# Reshaping an antibody against PhoP

The target was PhoP from Flavobacteriaceae, the response regulator of a two-component signalling system, and the binder was an antibody Fv.

Target sequence: MGKKILVVDDDPFLGEMIKDMLEWYEYDIVLSKTACDTVENSISNNVDLIILDKLISGTDGTEVCQWIRGNDETNAIPILMMTAMHEAREVCLEAGATDFISKPFEMEAFVTAVKNLTE

Starting heavy and light chains: VH: QVQLVQSGAEVKKPGSSVKVSCKASGGIFSDDIYIWVRQAPGQGLEWMGRILVIFDTTNYAQKFQGRVTITADKSTTTAYMELSSLRSEDTAVYYCARLTFSMSPFQRYDWGQGTLVTVSS VL: DIQMTQSPSTLSASVGDRVTITCRASQSIDNYLAWYQQKPGKAPKLLIYKASNLQSGVPSRFSGSGSGTEFTLTISSLQPDDFATYYCQQSNYKTSTFGQGTKLEIK

Structure prediction before any mutation:
């Protein structure tokens, strides 16, 4: 049984491509376009990893990190943050992200980051 | 910088096939999506299909399903479109275009110069 | 396949005019719509992506709006270089459809 990953990204092009790519590597993917239900989706789907865009329809992904870390049922779930910000590492990690990847990214680097966080 | 160079014009007879090439330079060929679009004389743009190179997965417009085959060769960084059972209404300029995967924040198309295929008896 | 319907098919206008071209999708496509300009003998040129974002290098007189099923391209003050054919395009990473085109002609 593959690890379950919640992908939170409102871009229907990138989100669907990430879903198909990770499913090819035998992960089980839940794709969400909205930020506000991330904690609920994480619990209800028993996710092993959250992949989170830094900007989700006007919501800052760092706020979502804080929501996840503030909930006893989700606070230990690894978070991979995707950002276009070239200087975002410290901001993401301070907000509670486990790791981050800068856009644009190569497919191999993205898959490696996911594998590192899911063991 | 990615550039797309297509094969030269062709004249074909009805019932035959044509295979148009699209040579890519720059970028990472395997991470990209290549699309094929055609335009008959005096008509609009018509999306034919696409390939995601890394997985060799294709999707075709319903109109072309069964007649079009899109392929890619990673070793030569070249995409191909083959259209079979040609008819006179297949006379068109055929374009390839590249969509860069994972480039954010914006979707972009780079276009080839076009290939005229003329189908006549 | 999602159908894209443009209107008008042909538009006659003068330099300096404000023009609006519309595009309607057969089902909701959120904001995943692009606008292209094409001149005879040339490949299409991207103007607007994700309904309203101006492509780099495109003059600011071009703008796009809309979401769901109805979209508009606006040229605020028409220039001689703007006489061309315009296409909308729905796209996701798997499939795409173009509108039939709008030819913008000098009046």
């Amino acid at each position: 049984m593959g690890k379950k990953i919640l992908v939170v990204d409102d871009d229907p092009f990138l989100g669907e491509m990430i879903k198909d790519m990770l499913e090819w590597y035998e992960y089980d993917i839940v794709l969400s376009k909205t930020a506000c239900d991330t904690v609920e989706n994480s619990i209800s789907n028993n996710v092993d990893l959250i992949i989170l865009d830094k900007l989700i329809s006007g919501t800052d992904g760092t706020e979502v990190c804080q929501w996840i870390r503030g909930n006893d049922e989700t606070n230990a779930i690894p978070i991979l943050m995707m950002t276009a910000m070239h200087e975002a590492r410290e901001v993401c990690l301070e907000a509670g992200a486990t790791d981050f990847i800068s856009k644009p990214f190569e497919m191999e680097a993205f898959v490696t980051a996911v594998k590192n966080l899911t063991e | 910088q990615v550039q797309l160079v297509q094969s030269g014009a062709e004249v074909k007879k009805p019932g035959s096939s044509v295979k148009v090439s699209c040579k890519a330079s720059g970028g990472i060929f395997s991470d990209d999506i290549y699309i094929w679009v055609r335009q008959a004389p005096g008509q609009g743009l018509e999306w034919m299909g696409r390939i995601l190179v890394i997985f060799d997965t294709t999707n075709y417009a319903q109109k072309f399903q069964g007649r079009v085959t899109i392929t890619a060769d990673k070793s030569t960084t070249t995409a191909y479109m083959e259209l079979s059972s040609l008819r006179s209404e297949d006379t068109a300029v055929y374009y390839c275009a590249r969509l860069t995967f994972s480039m954010s924040p914006f979707q972009r198309y780079d276009w080839g110069q076009g290939t005229l295929v003329t189908v006549s008896s | 396949d999602i159908q894209m319907t443009q209107s008008p098919s042909t538009l006659s206008a003068s330099v300096g005019d404000r023009v609006t071209i519309t595009c309607r999708a057969s089902q909701s496509i959120d904001n995943y719509l692009a606008w292209y300009q094409q001149k005879p003998g040339k490949a299409p040129k991207l103007l607007i992506y994700k309904a309203s974002n101006l492509q780099s290098g495109v003059p600011s007189r071009f703008s796009g709006s809309g979401s769901g099923t109805e979209f508009t391209l606006t040229i605020s003050s028409l220039q001689p270089d703007d006489f061309a054919t315009y296409y909308c395009q729905q796209s996701n990473y798997k499939t795409s459809t173009f509108g039939q085109g709008t030819k913008l002609e000098i009046k």

The site was a hydrophobic patch formed by target Phe13, Met17, Met21, Trp24 and Met107, all on helices, bordered by the acidic Asp11, Glu16, Asp20 and Glu106. All structures and changes in binding described here were computed, not measured.

Each mutant was compared with its parent, the best design up to that point. Antibody residues are labelled heavy or light, and numbering runs sequentially along each chain.

## Mutant 1

Changing heavy Met103 to Ile gave a binder predicted to be looser than the parent. This CDR-H3 methionine had rested against target Pro104, and the mutant could not be placed reliably on the target. A stiff, branched side chain may have fitted the loop poorly.

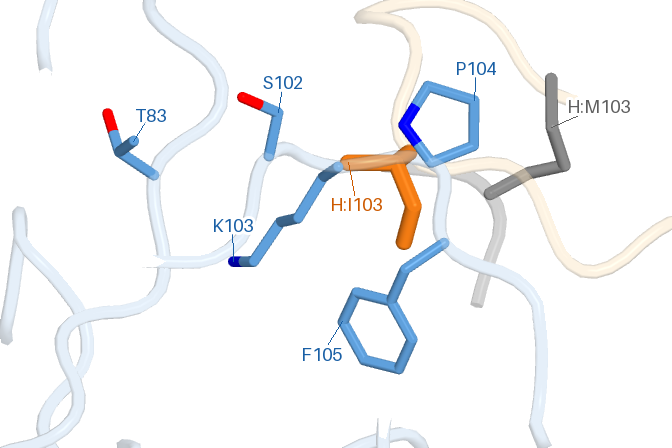
Heavy Met103 to Ile, overlaid on the parent's pose near target Lys103, Pro104 and Phe105, with the old side chain gray, the new one orange and target residues blue. Throughout, dashed lines are the polar contacts of just the one model drawn; the text counts only contacts that most of the models share.

## Mutant 2

When light Ser91 to Ile was introduced, predicted binding improved, and the change was kept. Both side chains at this CDR-L3 position only grazed target Phe13. Elsewhere, heavy Phe101 lost contact with target Met107, and light Lys94 lost its salt bridge to target Asp20. The contacts did not explain the gain.

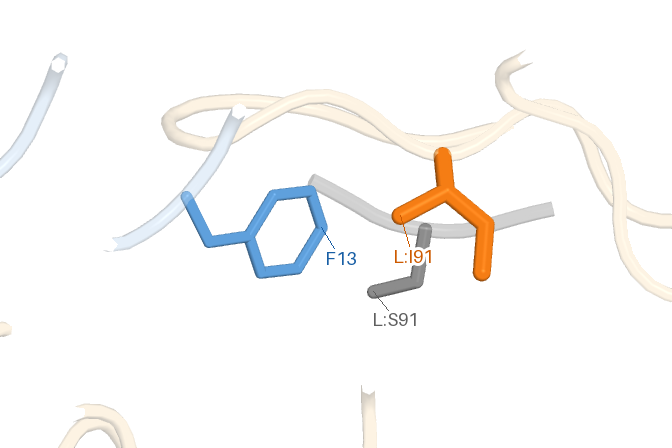
Light Ser91 to Ile beside target Phe13.

## Mutant 3

Predicted affinity after heavy Ser104 to Glu, heavy Phe106 to Tyr and light Lys94 to Tyr stood above the parent's, and all three were carried forward.

Heavy Ser104 had brushed target Asp11, whereas the glutamate formed a salt bridge with target Lys103, albeit near the like charge of target Asp53. Heavy Tyr106 settled against target Asp11 and Leu14, where phenylalanine had made no lasting contact. Tyrosine's ring and hydroxyl plausibly suited this partly polar edge.

Light position 94 traded a faint contact with target Asp20 for one with Glu16. Heavy Phe101 regained target Met107, while heavy Met103 eased off target Pro104. No single change could be credited.

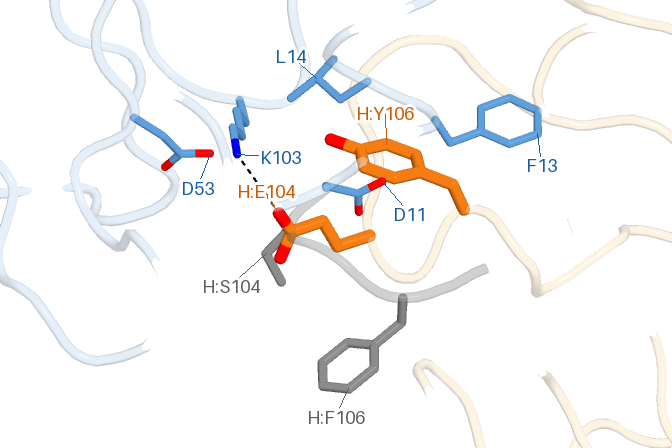
Heavy Ser104 to Glu and Phe106 to Tyr among target Asp11, Leu14, Asp53 and Lys103.

## Mutant 4

With heavy Asp31 to Thr, heavy Phe101 to Thr and light Tyr94 to Phe, the antibody was predicted to bind far more loosely, so the parent stayed.

Heavy Asp31 in CDR-H1 had hydrogen-bonded to the backbone of target Met107, and heavy Phe101 had nestled among target Leu14, Met17, Met21, Phe105 and Met107. Neither threonine held a contact. The antibody adopted a different pose, with light Phe94 against target Met21, Met107 and Glu108. Removing the central ring may have cost it an anchor.

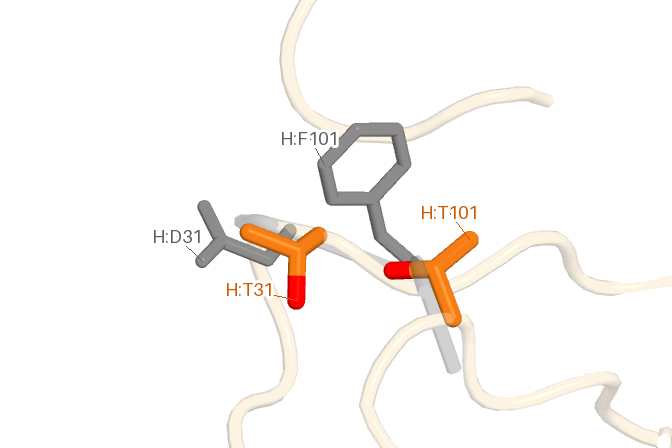
Heavy Phe101 to Thr and Asp31 to Thr, with the parent overlaid on the mutant's pose.

## Mutant 5

Heavy Ser102 to Lys, heavy Tyr106 to Val and light Tyr93 to Ser gave a binder expected to be much looser, and were dropped.

Heavy Ser102 had hydrogen-bonded to the backbone of target Phe105, and heavy Tyr106 had covered target Asp11 and Leu14. Light Tyr93 had lain across target Phe13, Glu16 and Met17 while hydrogen-bonding to Asp20. No dependable pose emerged, perhaps because small side chains could not replace two broad rings.

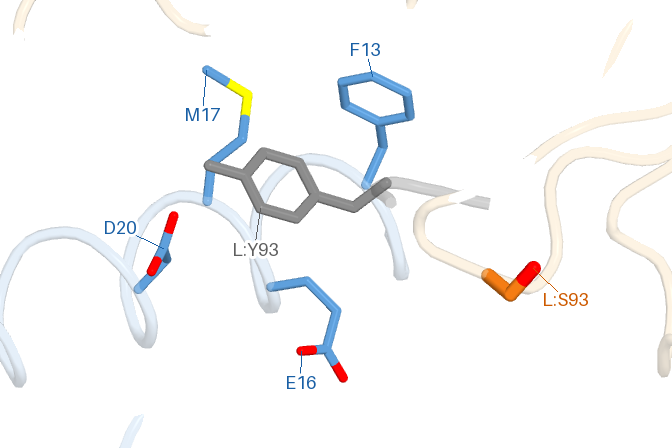
Light Tyr93 to Ser, overlaid on the parent's pose beside target Phe13, Glu16, Met17 and Asp20.

## Mutant 6

When heavy Ile28 to Val, light Tyr32 to Trp and light Tyr94 to Leu were introduced, computed binding declined sharply, and none was kept.

The shorter heavy Val28 no longer reached target Glu106. In CDR-L1, light Trp32 retained target Pro12 and added Asp11, but lacked tyrosine's hydrogen bond to target Lys33. The salt bridge from light Asp30 to that lysine also disappeared, and light Leu94 made no persistent contact. The added ring surface apparently did not offset these losses.

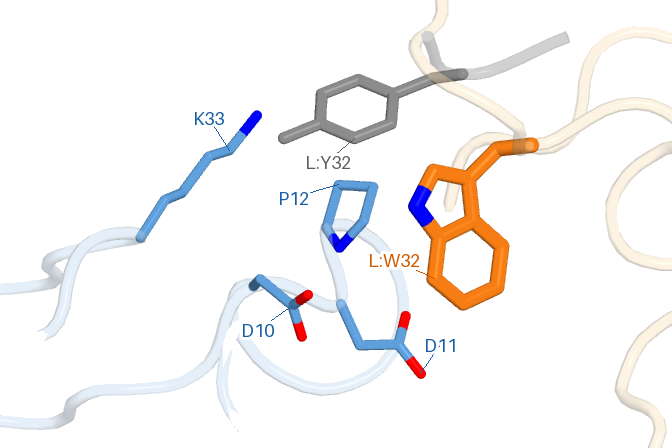
Light Tyr32 to Trp near target Asp10, Asp11, Pro12 and Lys33.

## Mutant 7

Modelled affinity after heavy Glu104 to Phe, heavy Tyr106 to Arg and light Asp30 to Phe stood far below that of the parent, which was retained.

Heavy Glu104 and light Asp30 had formed salt bridges with target Lys103 and Lys33, respectively, which phenylalanine cannot do. Arginine replaced the ring beside target Leu14 with a flexible, charged chain. Any of these could have mattered, but the mutant's placement was too uncertain to tell.

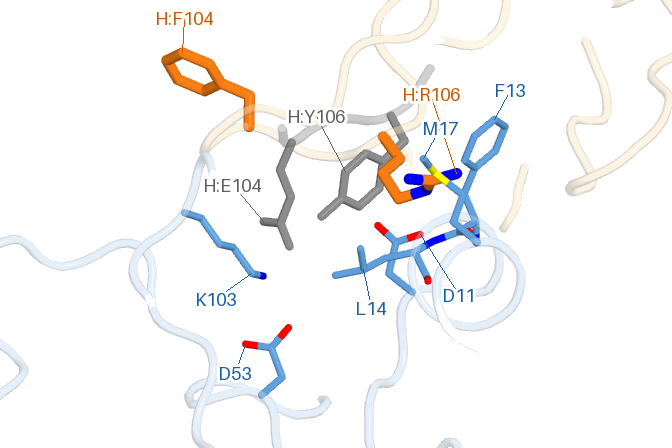
Heavy Tyr106 to Arg and Glu104 to Phe, overlaid on the parent's pose near target Asp11, Leu14, Asp53 and Lys103.

## Mutant 8

With heavy Pro105 to His, the antibody was predicted to bind more loosely, and the change was set aside. Neither residue engaged the target consistently, so contacts offered no explanation. Proline restricts the backbone and may have helped shape this parent's CDR-H3.

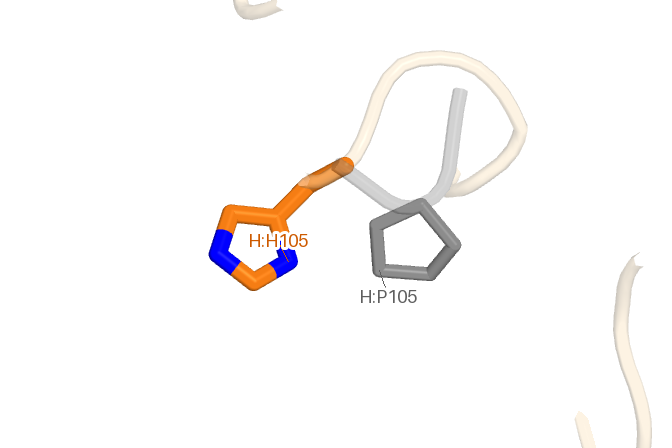
Heavy Pro105 to His, with the parent overlaid on the mutant's pose.

## Mutant 9

Heavy Phe101 to Leu, heavy Ser102 to Arg and light Tyr94 to Gly produced a far weaker predicted binder, which was discarded.

No trustworthy complex was obtained. Leucine may have underfilled the hydrophobic space around target Met17 and Met107, and arginine may have crowded the spot where serine met target Phe105. Glycine removed the side chain near target Glu16 and could have slackened CDR-L3.

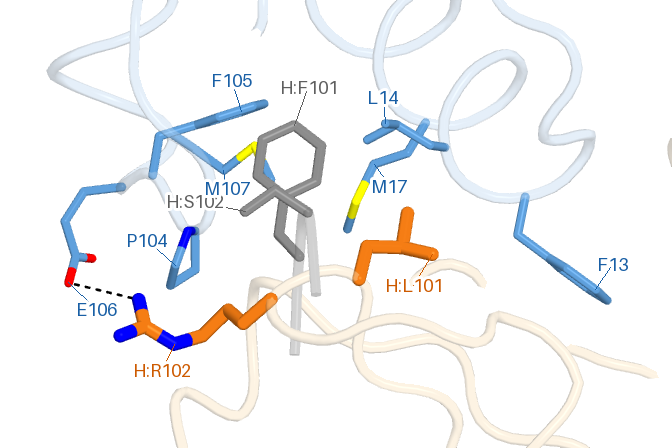
Heavy Phe101 to Leu and Ser102 to Arg near target Leu14, Met17, Phe105 and Met107.

## Mutant 10

When heavy Tyr106 to Thr, light Tyr93 to Trp and light Tyr94 to Ile were introduced, predicted binding fell steeply, leaving the parent in place.

The new contacts could not be established. Threonine probably covered less of target Asp11 and Leu14. Tryptophan, although aromatic, is bulkier than tyrosine and has no hydroxyl to offer target Asp20.

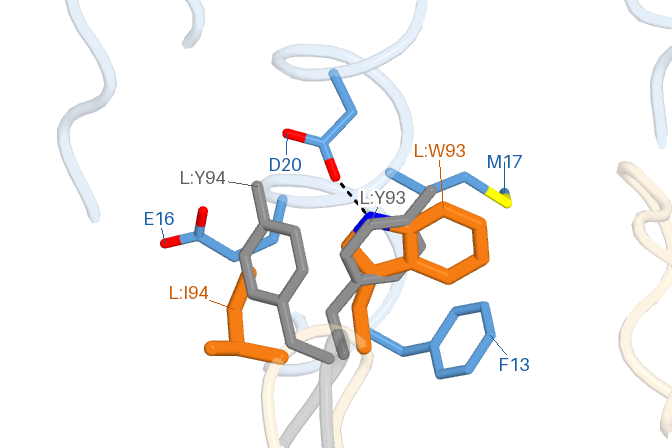
Light Tyr93 to Trp and Tyr94 to Ile beside target Phe13, Glu16, Met17 and Asp20.

## Mutant 11

Expected affinity after heavy Ser102 to Asn, heavy Tyr106 to Asn and light Tyr93 to Phe lay far below the parent's, and the set was dropped.

Heavy Asn102 touched target Pro104 instead of bonding to the Phe105 backbone, and heavy Asn106 let go of target Asp11 and Leu14. Light Phe93 still covered target Phe13, Glu16 and Met17 but, without a hydroxyl, lost the bond to Asp20. A new contact between heavy Gln107 and target Phe13 apparently could not compensate.

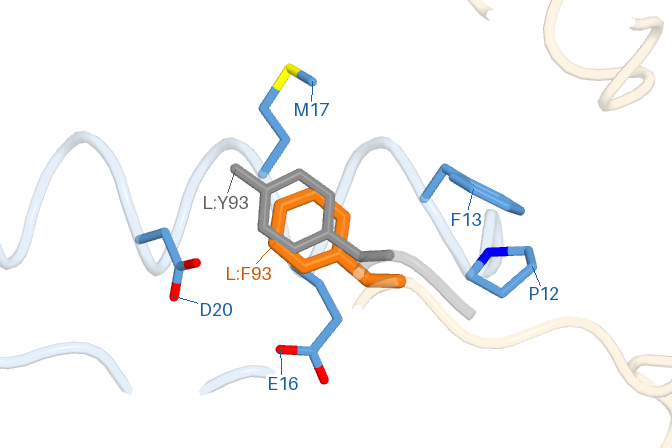
Light Tyr93 to Phe against target Phe13, Glu16, Met17 and Asp20.

## Mutant 12

With heavy Phe101 to Trp, light Asn92 to Trp and light Tyr93 to Asn, modelled binding was much looser, and the parent remained.

No convincing pose was found. Heavy Trp101 may have been too large for the space among the target's methionines. In the light chain, position 92 gained bulk where it had only skimmed target Phe13, while position 93 lost its well-seated ring.

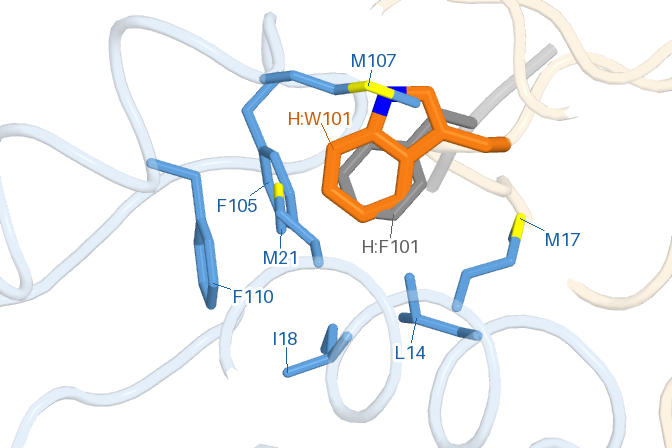
Heavy Phe101 to Trp among target Leu14, Met17, Met21, Phe105 and Met107.

## Mutant 13

Light Tyr94 to Arg gave a binder predicted to be looser, so tyrosine stayed. Arginine formed salt bridges with target Glu16 and Asp20, whereas tyrosine had merely brushed Glu16. Those bridges may not have repaid the cost of stripping water from the charges and ordering a long side chain.

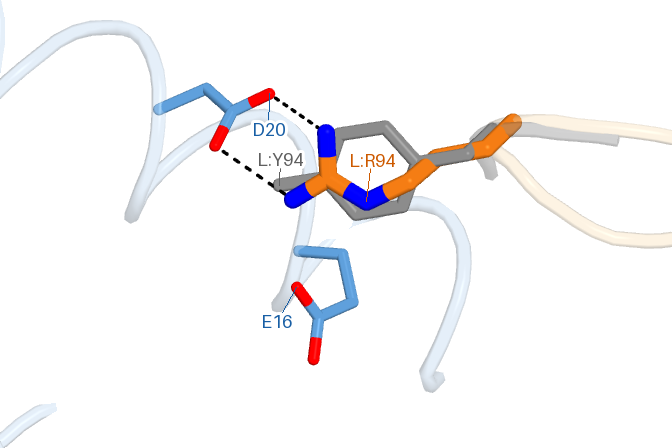
Light Tyr94 to Arg beside target Glu16 and Asp20.

## Mutant 14

When heavy Phe55 to Ile, heavy Thr57 to Ser and heavy Met103 to Glu were introduced, predicted binding improved, and this mutant became the parent.

In CDR-H2, heavy Ile55 kept target Met21 and Trp24 and added Asp20. Heavy Ser57 hydrogen-bonded to that aspartate, where threonine had lacked a stable contact. Smaller side chains may have let the loop sit closer, though no change was isolated.

Heavy Glu103, like methionine, only grazed target Pro104. Heavy Asp31 gained contact with target Glu106, and light Tyr32 with target Asp11, while light Asp30 lost its bridge to target Lys33.

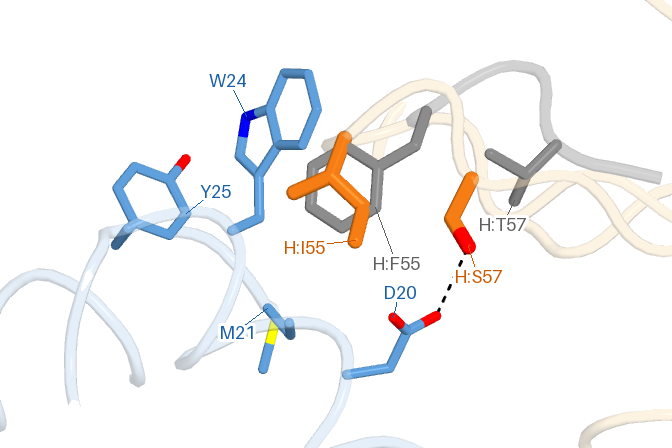
Heavy Phe55 to Ile and Thr57 to Ser near target Asp20, Met21 and Trp24.

## Mutant 15

Computed affinity after heavy Asp31 to Leu, heavy Ile55 to Val and heavy Glu104 to Thr stood far below the parent's, and the mutant was discarded.

Heavy Leu31 lay against target Phe105, Glu106 and Met107 but lost the backbone hydrogen bond, a plausible cause of the decline. Heavy Val55 gave up target Asp20, and light Tyr32 left target Asp11. Heavy Glu104 had no lasting contact in this parent, nor did its replacement.

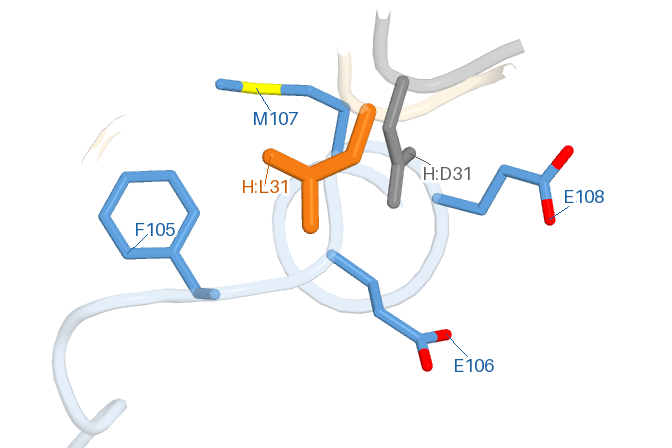
Heavy Asp31 to Leu beside target Phe105, Glu106 and Met107.

## Mutant 16

With heavy Ile55 to Val, heavy Leu99 to Ile and heavy Pro105 to His, the antibody was predicted to bind more tightly, and all three were kept.

Heavy Val55 held target Met21 and Trp24 but not Asp20, and heavy Leu52 gained contact with target Met21. Heavy Ile99 met target Phe13 as leucine had, heavy His105 made no firm contact, and light Tyr32 lost target Asp11.

Subtle repacking was possible, but the contacts did not settle the cause. Histidine alone had weakened predicted binding in mutant 8, so its effect either depended on its surroundings or was outweighed here.

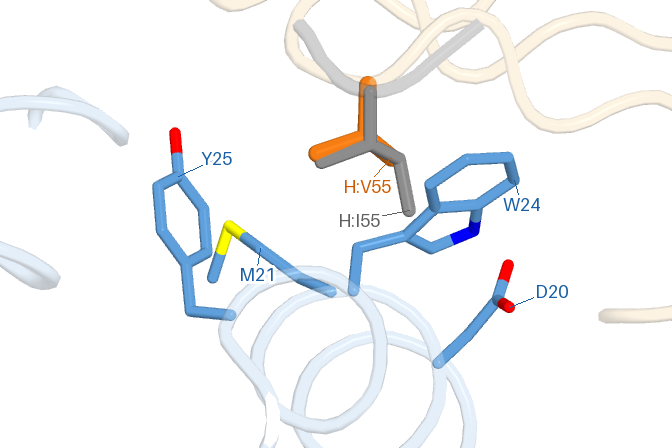
Heavy Ile55 to Val near target Asp20, Met21 and Trp24.

## What the target wanted

Mutant 16 was the best design, with predicted binding far better than at the start. It combined heavy Val55, Ser57, Ile99, Glu103, Glu104, His105 and Tyr106 with light Ile91 and Tyr94.

Final sequences: VH: QVQLVQSGAEVKKPGSSVKVSCKASGGIFSDDIYIWVRQAPGQGLEWMGRILVIVDSTNYAQKFQGRVTITADKSTTTAYMELSSLRSEDTAVYYCARITFSEEHYQRYDWGQGTLVTVSS VL: DIQMTQSPSTLSASVGDRVTITCRASQSIDNYLAWYQQKPGKAPKLLIYKASNLQSGVPSRFSGSGSGTEFTLTISSLQPDDFATYYCQQINYYTSTFGQGTKLEIK

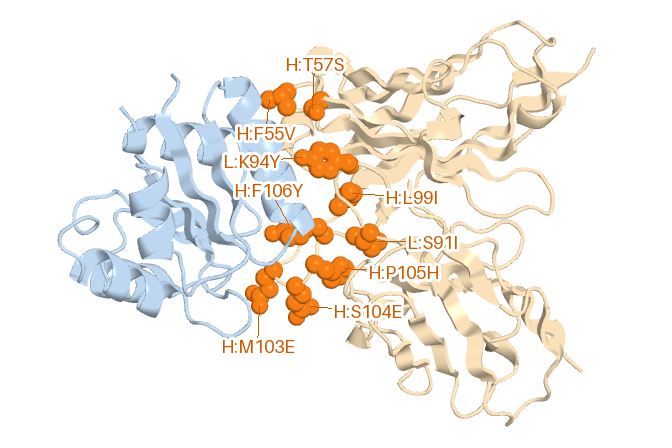
The final complex, with the target pale blue, the antibody pale orange and side chains that differ from the start as orange spheres.

The predictions favored hydrophobic cover for target Phe13, Met17, Met21 and Trp24, supplied by the aliphatic heavy Ile33, Leu52, Ile54, Val55 and Ile99 and the rings of heavy Phe101, heavy Tyr106 and light Tyr93. At the rim they favored specific polar partners: heavy Arg50, heavy Ser57 and light Tyr93 for target Asp20, light Lys50 for target Asp11, and heavy Asp31 and light Tyr32 for the backbone of target Met107 and Asp10, respectively.

They disfavored replacing heavy Asp31, Phe101 or Tyr106, or light Tyr32 or Tyr93, although those replacements always came with other changes. Single changes argued against isoleucine at heavy 103 and against arginine at light 94, despite its salt bridges to the acidic rim.